The target is a GNAT-family acetyltransferase from Lactobacillaceae. Its binding site spans helices, strands and loops, and mixes aromatic and aliphatic side chains with polar and positively charged ones. The binder is a nanobody.

Target sequence: MTKSITIRPCRKSENFSEISKLYLKTWKSAYKNLLPQNLLTQLNEHTWSPQKRWQNTLIAENDLKIIGVCSFGPSRSDMFSNYGEVYSIYIDPENQHIGAGSQLLKQALNDLRQHGYHSVFLWVLYNNMPAICFYKK

Starting nanobody: QVKLEESGGGLVQAGGSLRLSCAASGRTSNILNMGWFRQTPGKERELVAAIIVSSGRTHYADSVKGRFTISRDNAKSTVYLQMNSLKPEDTAVYYCAAYDYSEFRFYWGPGTQVTVSS

The two are predicted to dock like this:
Amino acid sequence: MTKSITIRPCRKSENFSEISKLYLKTWKSAYKNLLPQNLLTQLNEHTWSPQKRWQNTLIAENDLKIIGVCSFGPSRSDMFSNYGEVYSIYIDPENQHIGAGSQLLKQALNDLRQHGYHSVFLWVLYNNMPAICFYKK
Amino acid sequence: QVKLEESGGGLVQAGGSLRLSCAASGRTSNILNMGWFRQTPGKERELVAAIIVSSGRTHYADSVKGRFTISRDNAKSTVYLQMNSLKPEDTAVYYCAAYDYSEFRFYWGPGTQVTVSS
Repeated sequence: MTKSITIRPCRKSENFSEISKLYLKTWKSAYKNLLPQNLLTQLNEHTWSPQKRWQNTLIAENDLKIIGVCSFGPSRSDMFSNYGEVYSIYIDPENQHIGAGSQLLKQALNDLRQHGYHSVFLWVLYNNMPAICFYKK
Repeated sequence: QVKLEESGGGLVQAGGSLRLSCAASGRTSNILNMGWFRQTPGKERELVAAIIVSSGRTHYADSVKGRFTISRDNAKSTVYLQMNSLKPEDTAVYYCAAYDYSEFRFYWGPGTQVTVSS
């Protein structure tokens, strides 16, 4: 039942349409009951631009299919200068409970640490509210 | 880029009122929600109130329900926080925040001090 998950860097020639579809699927699934329907119907495969962040992206694969995506990099906030930031983590709703999210996060934190970022934060939306998590090593 | 600028903070006696304003400028078309957070020294920043830009739906922290009201200008560039029945425990730096869903990115204002004396 459980299959091996591969965590790897995104490639310049990655199937970005597959990544955009994963974002769209995850947003519609995760926020179906939390966000207005008119916003959800406006979302499409062109809402996000994963190709612009390929150098700062990790891919989770299962059976040669992309099941998760994590983007990360330097903090984009002046108030958290010198921090690393995990910009997003999305897991295919149909491939949850096999550890892909924690494996992506662990590798992203490790990559940030190796680039000199020993303090890292993550933004999430929870019940239409921004939430922030801190990680230190 | 989105730029946020707060105003309206200050010193007020317990039981009093203040109204905070947050003006948003720049590329605001993909902002999902805006809100107010507050922070006291030595503590993590906490959510106070949030409003979904497209629907006007609001959310409040339990500690401020019934006392604070978040609202938005119909032009959709400014949000307000009306703070009534202020308590000394409301003393904090108040930060405006806006979330851009296409970038997965929160933008923050520089903050405004609210001090409630007993």

Residues are numbered sequentially along each chain, not by an antibody scheme. At the start, the binder's CDR3 loop lies against target W27, W48, R76 and W123. CDR1 and CDR2 reach target L35, P36 and M129, while the framework meets target M79, M129 and P130.

All structures here, and all verdicts on whether binding improves, weakens or holds, are computed rather than measured. Each variant is made from the best design so far, called the parent, and compared with it.

## Variant 1: R105Y

R105Y, in CDR3, is expected to hurt. The parent's R105 rests against target R76 and hydrogen-bonds to its backbone, even though both residues are positive. Tyrosine removes that charge pairing, but the variant cannot be placed reliably on the target, so its contacts offer no explanation. The starting design remains the parent.

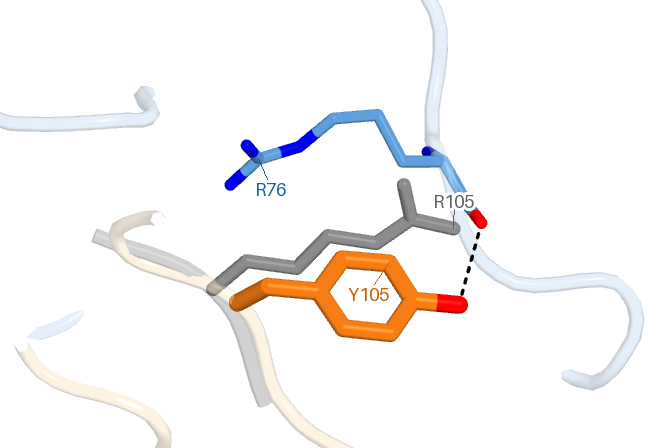
R105Y beside target R76, with the old side chain in gray, the new one in orange and the target in blue. Dashes in these pictures mark polar contacts in a single prediction; only those that persist from model to model count as bonds in the text.

## Variant 2: I52Y and Y101V

Pairing I52Y in CDR2 with Y101V in CDR3 is also expected to hurt. Binder I52 only grazes the target, whereas Y101 lies against target W27, L39, L43 and T47 and makes a backbone hydrogen bond to W48. Valine may be too short to cover that largely hydrophobic patch, but the modelled complex is uncertain and the two substitutions cannot be separated. The parent stays.

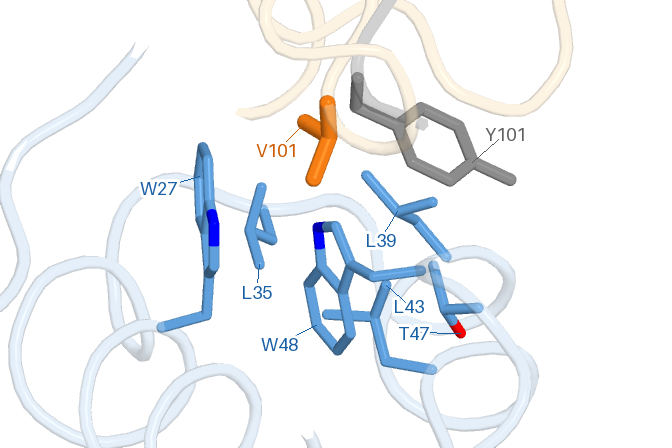
Y101V among target W27, L39, L43, T47 and W48.

## Variant 3: I52Y, S102T and F104I

Combining I52Y with S102T and F104I in CDR3 leaves predicted binding about the same. Y52 now settles against target Y31 and L34, and nearby binder S55 and R57 gain hydrogen bonds to the target backbone. Position 102 remains marginal. I104 keeps phenylalanine's contacts with target Y23 and W48 but loses S88 and Y90. A gain in CDR2 may be offsetting a loss in CDR3, and the variant is not adopted.

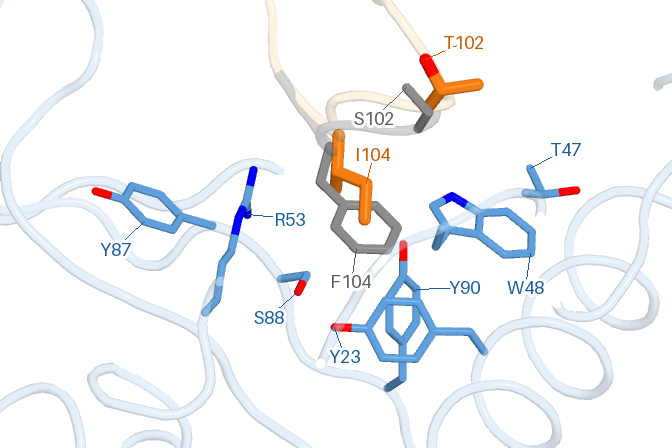
F104I and S102T near target Y23, T47, W48, S88 and Y90.

## Variant 4: S55N and R105A

Together, S55N in CDR2 and R105A are expected to hurt. Binder S55 sits against target P36, while N55 merely brushes L34. Alanine at 105 gives up the hydrogen bond to target R76 and most of the packing there. Either loss could account for the result, and neither substitution is kept.

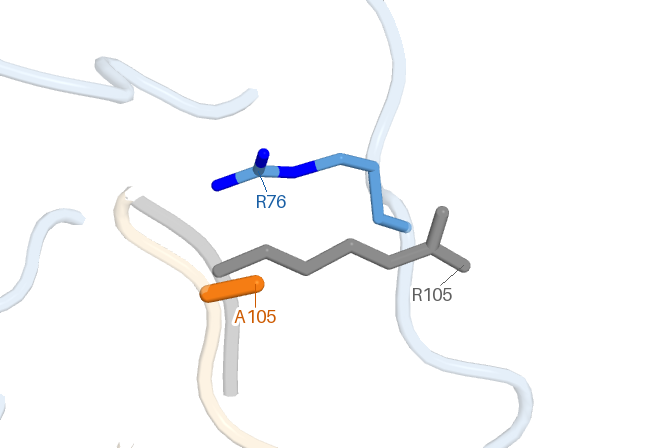
R105A next to target R76.

## Variant 5: I52Y, T58W and F104E

The combination of I52Y, T58W and F104E is expected to help. Glutamate at 104 loses phenylalanine's contact with target Y23 but still lies against W48 and Y90. It also forms a salt bridge with target R53 and hydrogen bonds to S88 and Y90. This aromatic-lined pocket thus offers a positive charge and hydroxyl groups that suit a carboxylate.

Y52 again meets target Y31 and L34, now with a hydrogen bond to the backbone of N128. W58, in CDR2, makes no lasting contact with the target. This variant alone cannot divide the credit, and all three substitutions pass into the new parent.

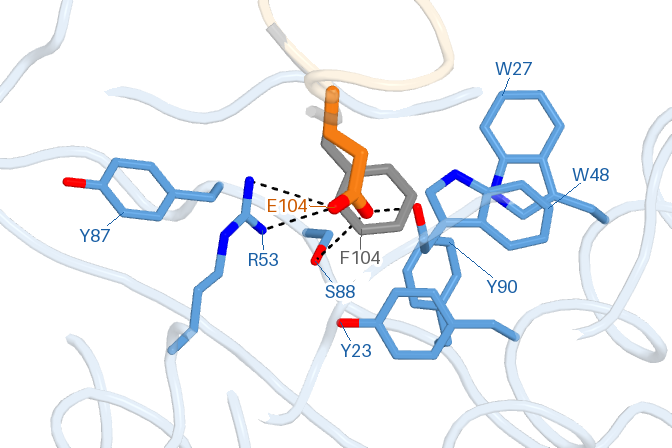
F104E surrounded by target Y23, W48, R53, S88 and Y90.

## Variant 6: Y52R, R105Q and F106W

Making Y52R, R105Q and F106W at once is expected to hurt badly. R52 keeps the hydrogen bond to target N128 but trades packing against Y31 and L34 for L35, and binder S55 loses its bond to the target backbone. Q105 preserves the contacts with target R76, and W106 adds target P130 to W123. A charged chain replacing a ring in a hydrophobic patch makes Y52R a plausible cause, though it is not isolated. The parent is retained.

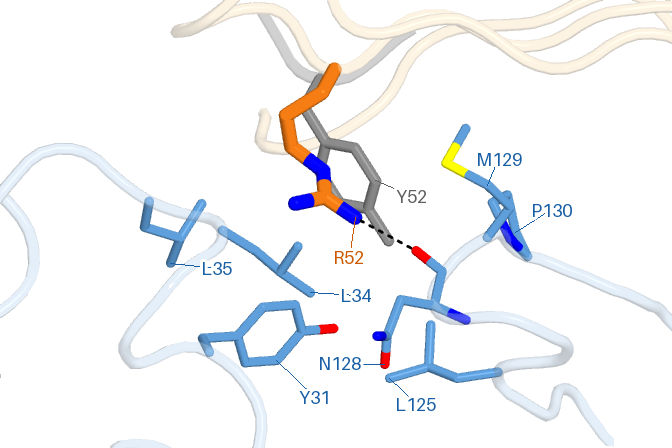
Y52R with target Y31, L34, L35 and N128.

## Variant 7: H59Y, Y99L and F106V

Little change is expected from H59Y in CDR2 with Y99L and F106V in CDR3. Y59 keeps histidine's contact with target M129, adds L34 and N128, and hydrogen-bonds to the N128 backbone. Position 99 shifts from target W27 to W123, which V106 still touches. The added contacts bring no net predicted gain, so nothing is carried forward.

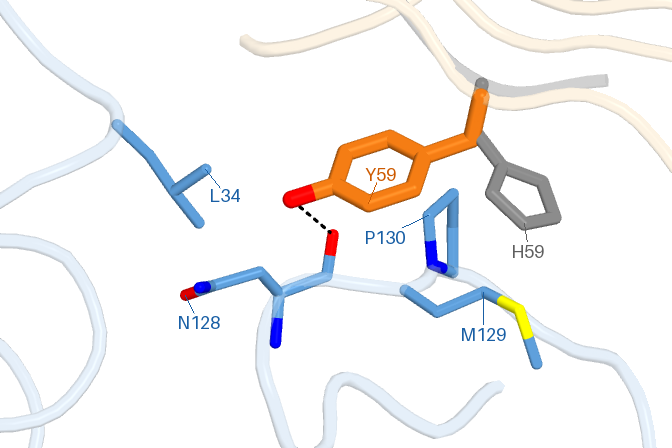
H59Y near target L34, N128, M129 and P130.

## Variant 8: Y99F and Y101M

Two CDR3 substitutions, Y99F and Y101M, are jointly expected to help. F99 lies against target W123, where Y99 met W27. M101 lets go of target T47 but retains W27, L43 and the backbone hydrogen bond to W48. Elsewhere, binder N33 and F106 pick up target P130, while binder F37 and W108 lose target W123.

Both substitutions remove a hydroxyl from hydrophobic surroundings, and flexible methionine may fit its patch more comfortably than a rigid ring. This variant becomes the parent.

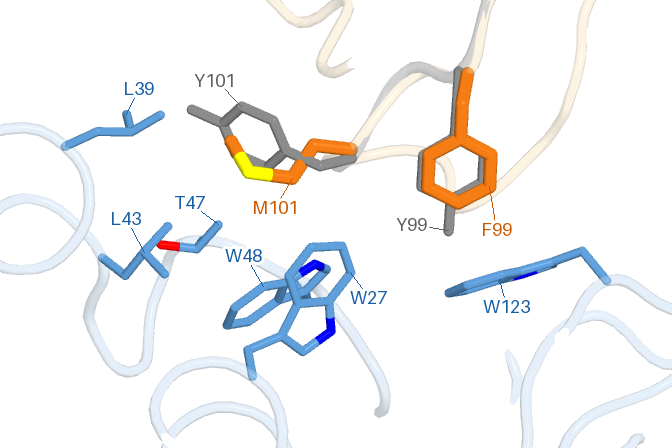
Y101M and Y99F with target W27, L43, T47, W48 and W123.

## Variant 9: F99Y

The reversal F99Y is expected to make little difference. Either ring rests on target W123, with some reshuffling of contacts elsewhere. The hydroxyl at 99 therefore seems unimportant, which suggests that Y101M supplies most of the previous gain. F99 stays.

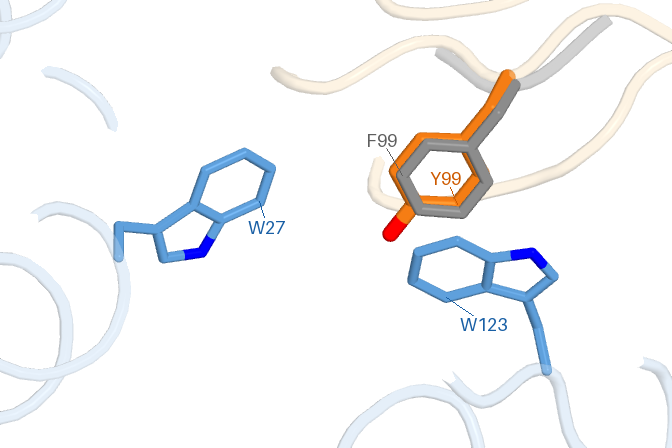
F99Y alongside target W27 and W123.

## Variant 10: L32F, A50S and R105K

L32F in CDR1, A50S in CDR2 and R105K are expected to hurt severely as a group. F32 touches the same target residues as leucine: W27, Y31 and L35. Serine at 50 loses alanine's contact with target M129. Lysine at 105 stays against target R76 but lacks the hydrogen bond to its backbone, so conserving charge does not conserve the interaction. These modest changes do not clearly explain so large a drop. The parent stands.

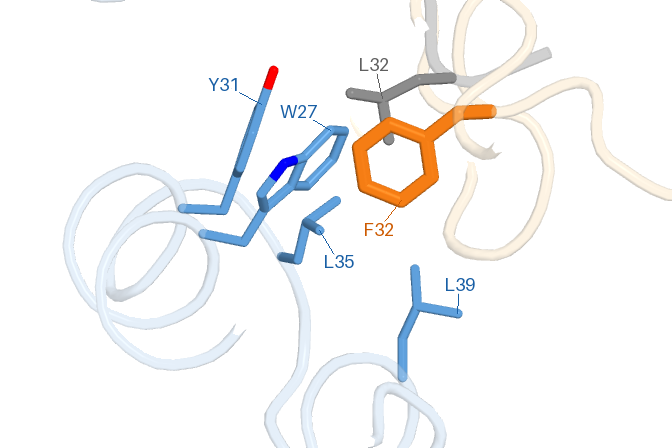
L32F near target W27, Y31, L35 and L39.

## Variant 11: A50F, R57V and M101Q

The set A50F, R57V and M101Q is expected to hurt. Position 50 moves from target M129 to P130, and V57 scarcely reaches target L34, on which arginine rested. Q101 keeps target W27 and the backbone bond to W48 but loses L43. Glutamine is close to methionine in size, so its polarity may be the difficulty, although the CDR2 substitutions could contribute. None is retained.

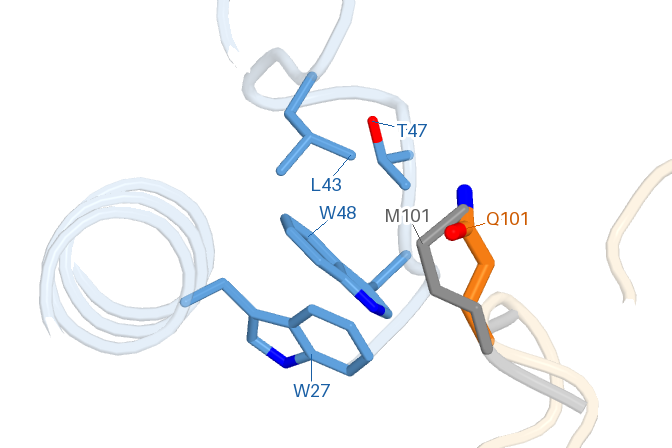
M101Q beside target W27, L43, T47 and W48.

## Variant 12: E104I

On its own, E104I is expected to hurt. Isoleucine maintains contact with target W48 and Y90, keeps the backbone hydrogen bond to R76, and even adds Y23. It cannot form the salt bridge to target R53 or the hydrogen bonds to S88 and Y90. Those polar interactions appear to be worth more than extra hydrophobic packing, and E104 remains.

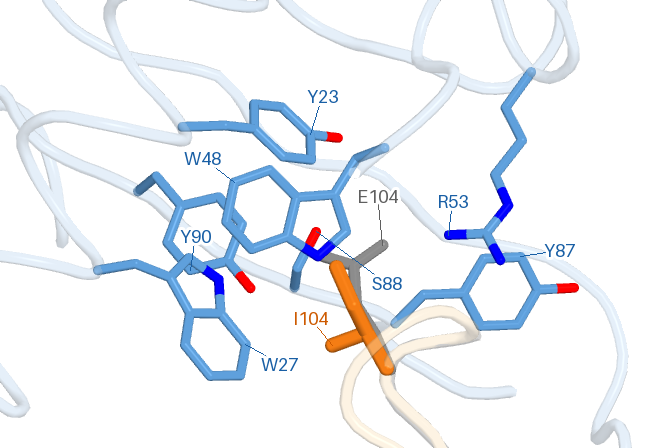
E104I among target Y23, W48, R53, S88 and Y90.

## Variant 13: Y52G

Removing a side chain with Y52G is expected to hurt greatly. The parent's tyrosine lies against target Y31, L34, L35 and M129 and hydrogen-bonds to the N128 backbone, whereas glycine only skims N128. Binder L32, E44 and F99 also lose contacts, suggesting that the ring both fills its own patch and helps seat the wider interface. Y52 is kept.

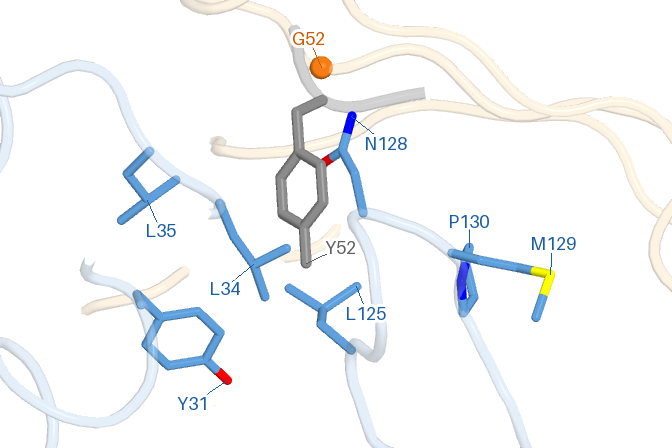
Y52G with target Y31, L34, L35, N128 and M129.

## Variant 14: N33S

N33S, in the binder's CDR1, is expected to help. Asparagine rests against target P130, while serine only lightly touches M129 and P130. The contacts do not explain the gain, though a smaller side chain may let neighbouring residues settle more easily. This variant becomes the parent.

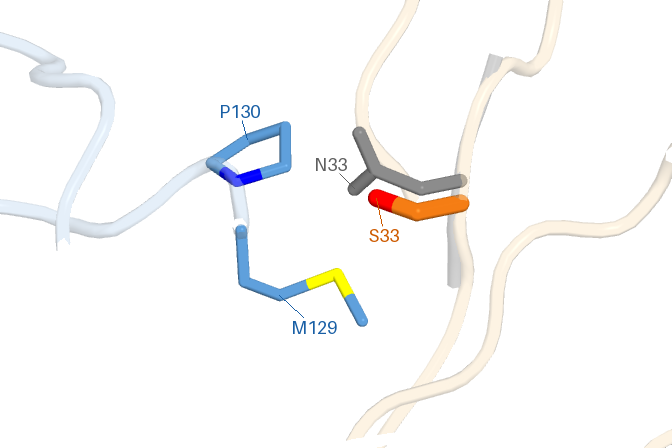
N33S near target M129 and P130.

## Variant 15: V53L

V53L, in CDR2, is expected neither to help nor to hurt. Neither valine nor leucine makes sustained contact with the target, consistent with a conservative swap outside the interface. The parent keeps V53.

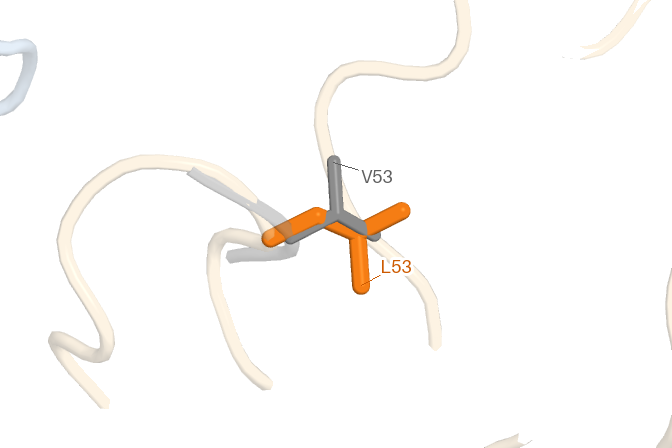
V53L, with no target residue close enough to be drawn.

## The resulting design

The best design is variant 14, which carries N33S, I52Y, T58W, Y99F, Y101M and F104E. It is predicted to bind far better than the starting nanobody, and its interface is modelled with confidence.

Final nanobody: QVKLEESGGGLVQAGGSLRLSCAASGRTSNILSMGWFRQTPGKERELVAAIYVSSGRWHYADSVKGRFTISRDNAKSTVYLQMNSLKPEDTAVYYCAAFDMSEERFYWGPGTQVTVSS

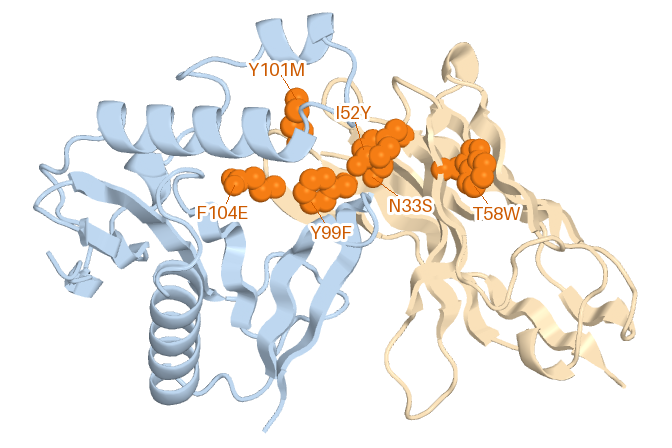
The final complex, with the target in pale blue, the binder in pale orange and side chains that differ from the start as orange spheres.

## What this target wants from a binder

The predictions most clearly favor tyrosine at binder position 52 and glutamate at 104. The tyrosine covers the hydrophobic patch around target Y31, L35 and M129 while bonding to the N128 backbone. The glutamate pairs with target R53, S88 and Y90.

They also favor arginine at binder 105, against target R76 despite the shared charge, and serine over asparagine at binder 33. Less direct evidence supports a long, flexible, nonpolar side chain at binder 101, against target W27 and L43. Binder 99 accepts either phenylalanine or tyrosine beside target W123. Framework contacts, including binder E44 with target K136 and binder W108 with target M79 and F80, extend the interface but are untested.

The predictions argue against removing the ring at 52, exchanging the carboxylate at 104 for a hydrophobic group, or replacing R105. More tentatively, because these substitutions come only in groups, they discourage arginine at 52 and a short or polar side chain at 101.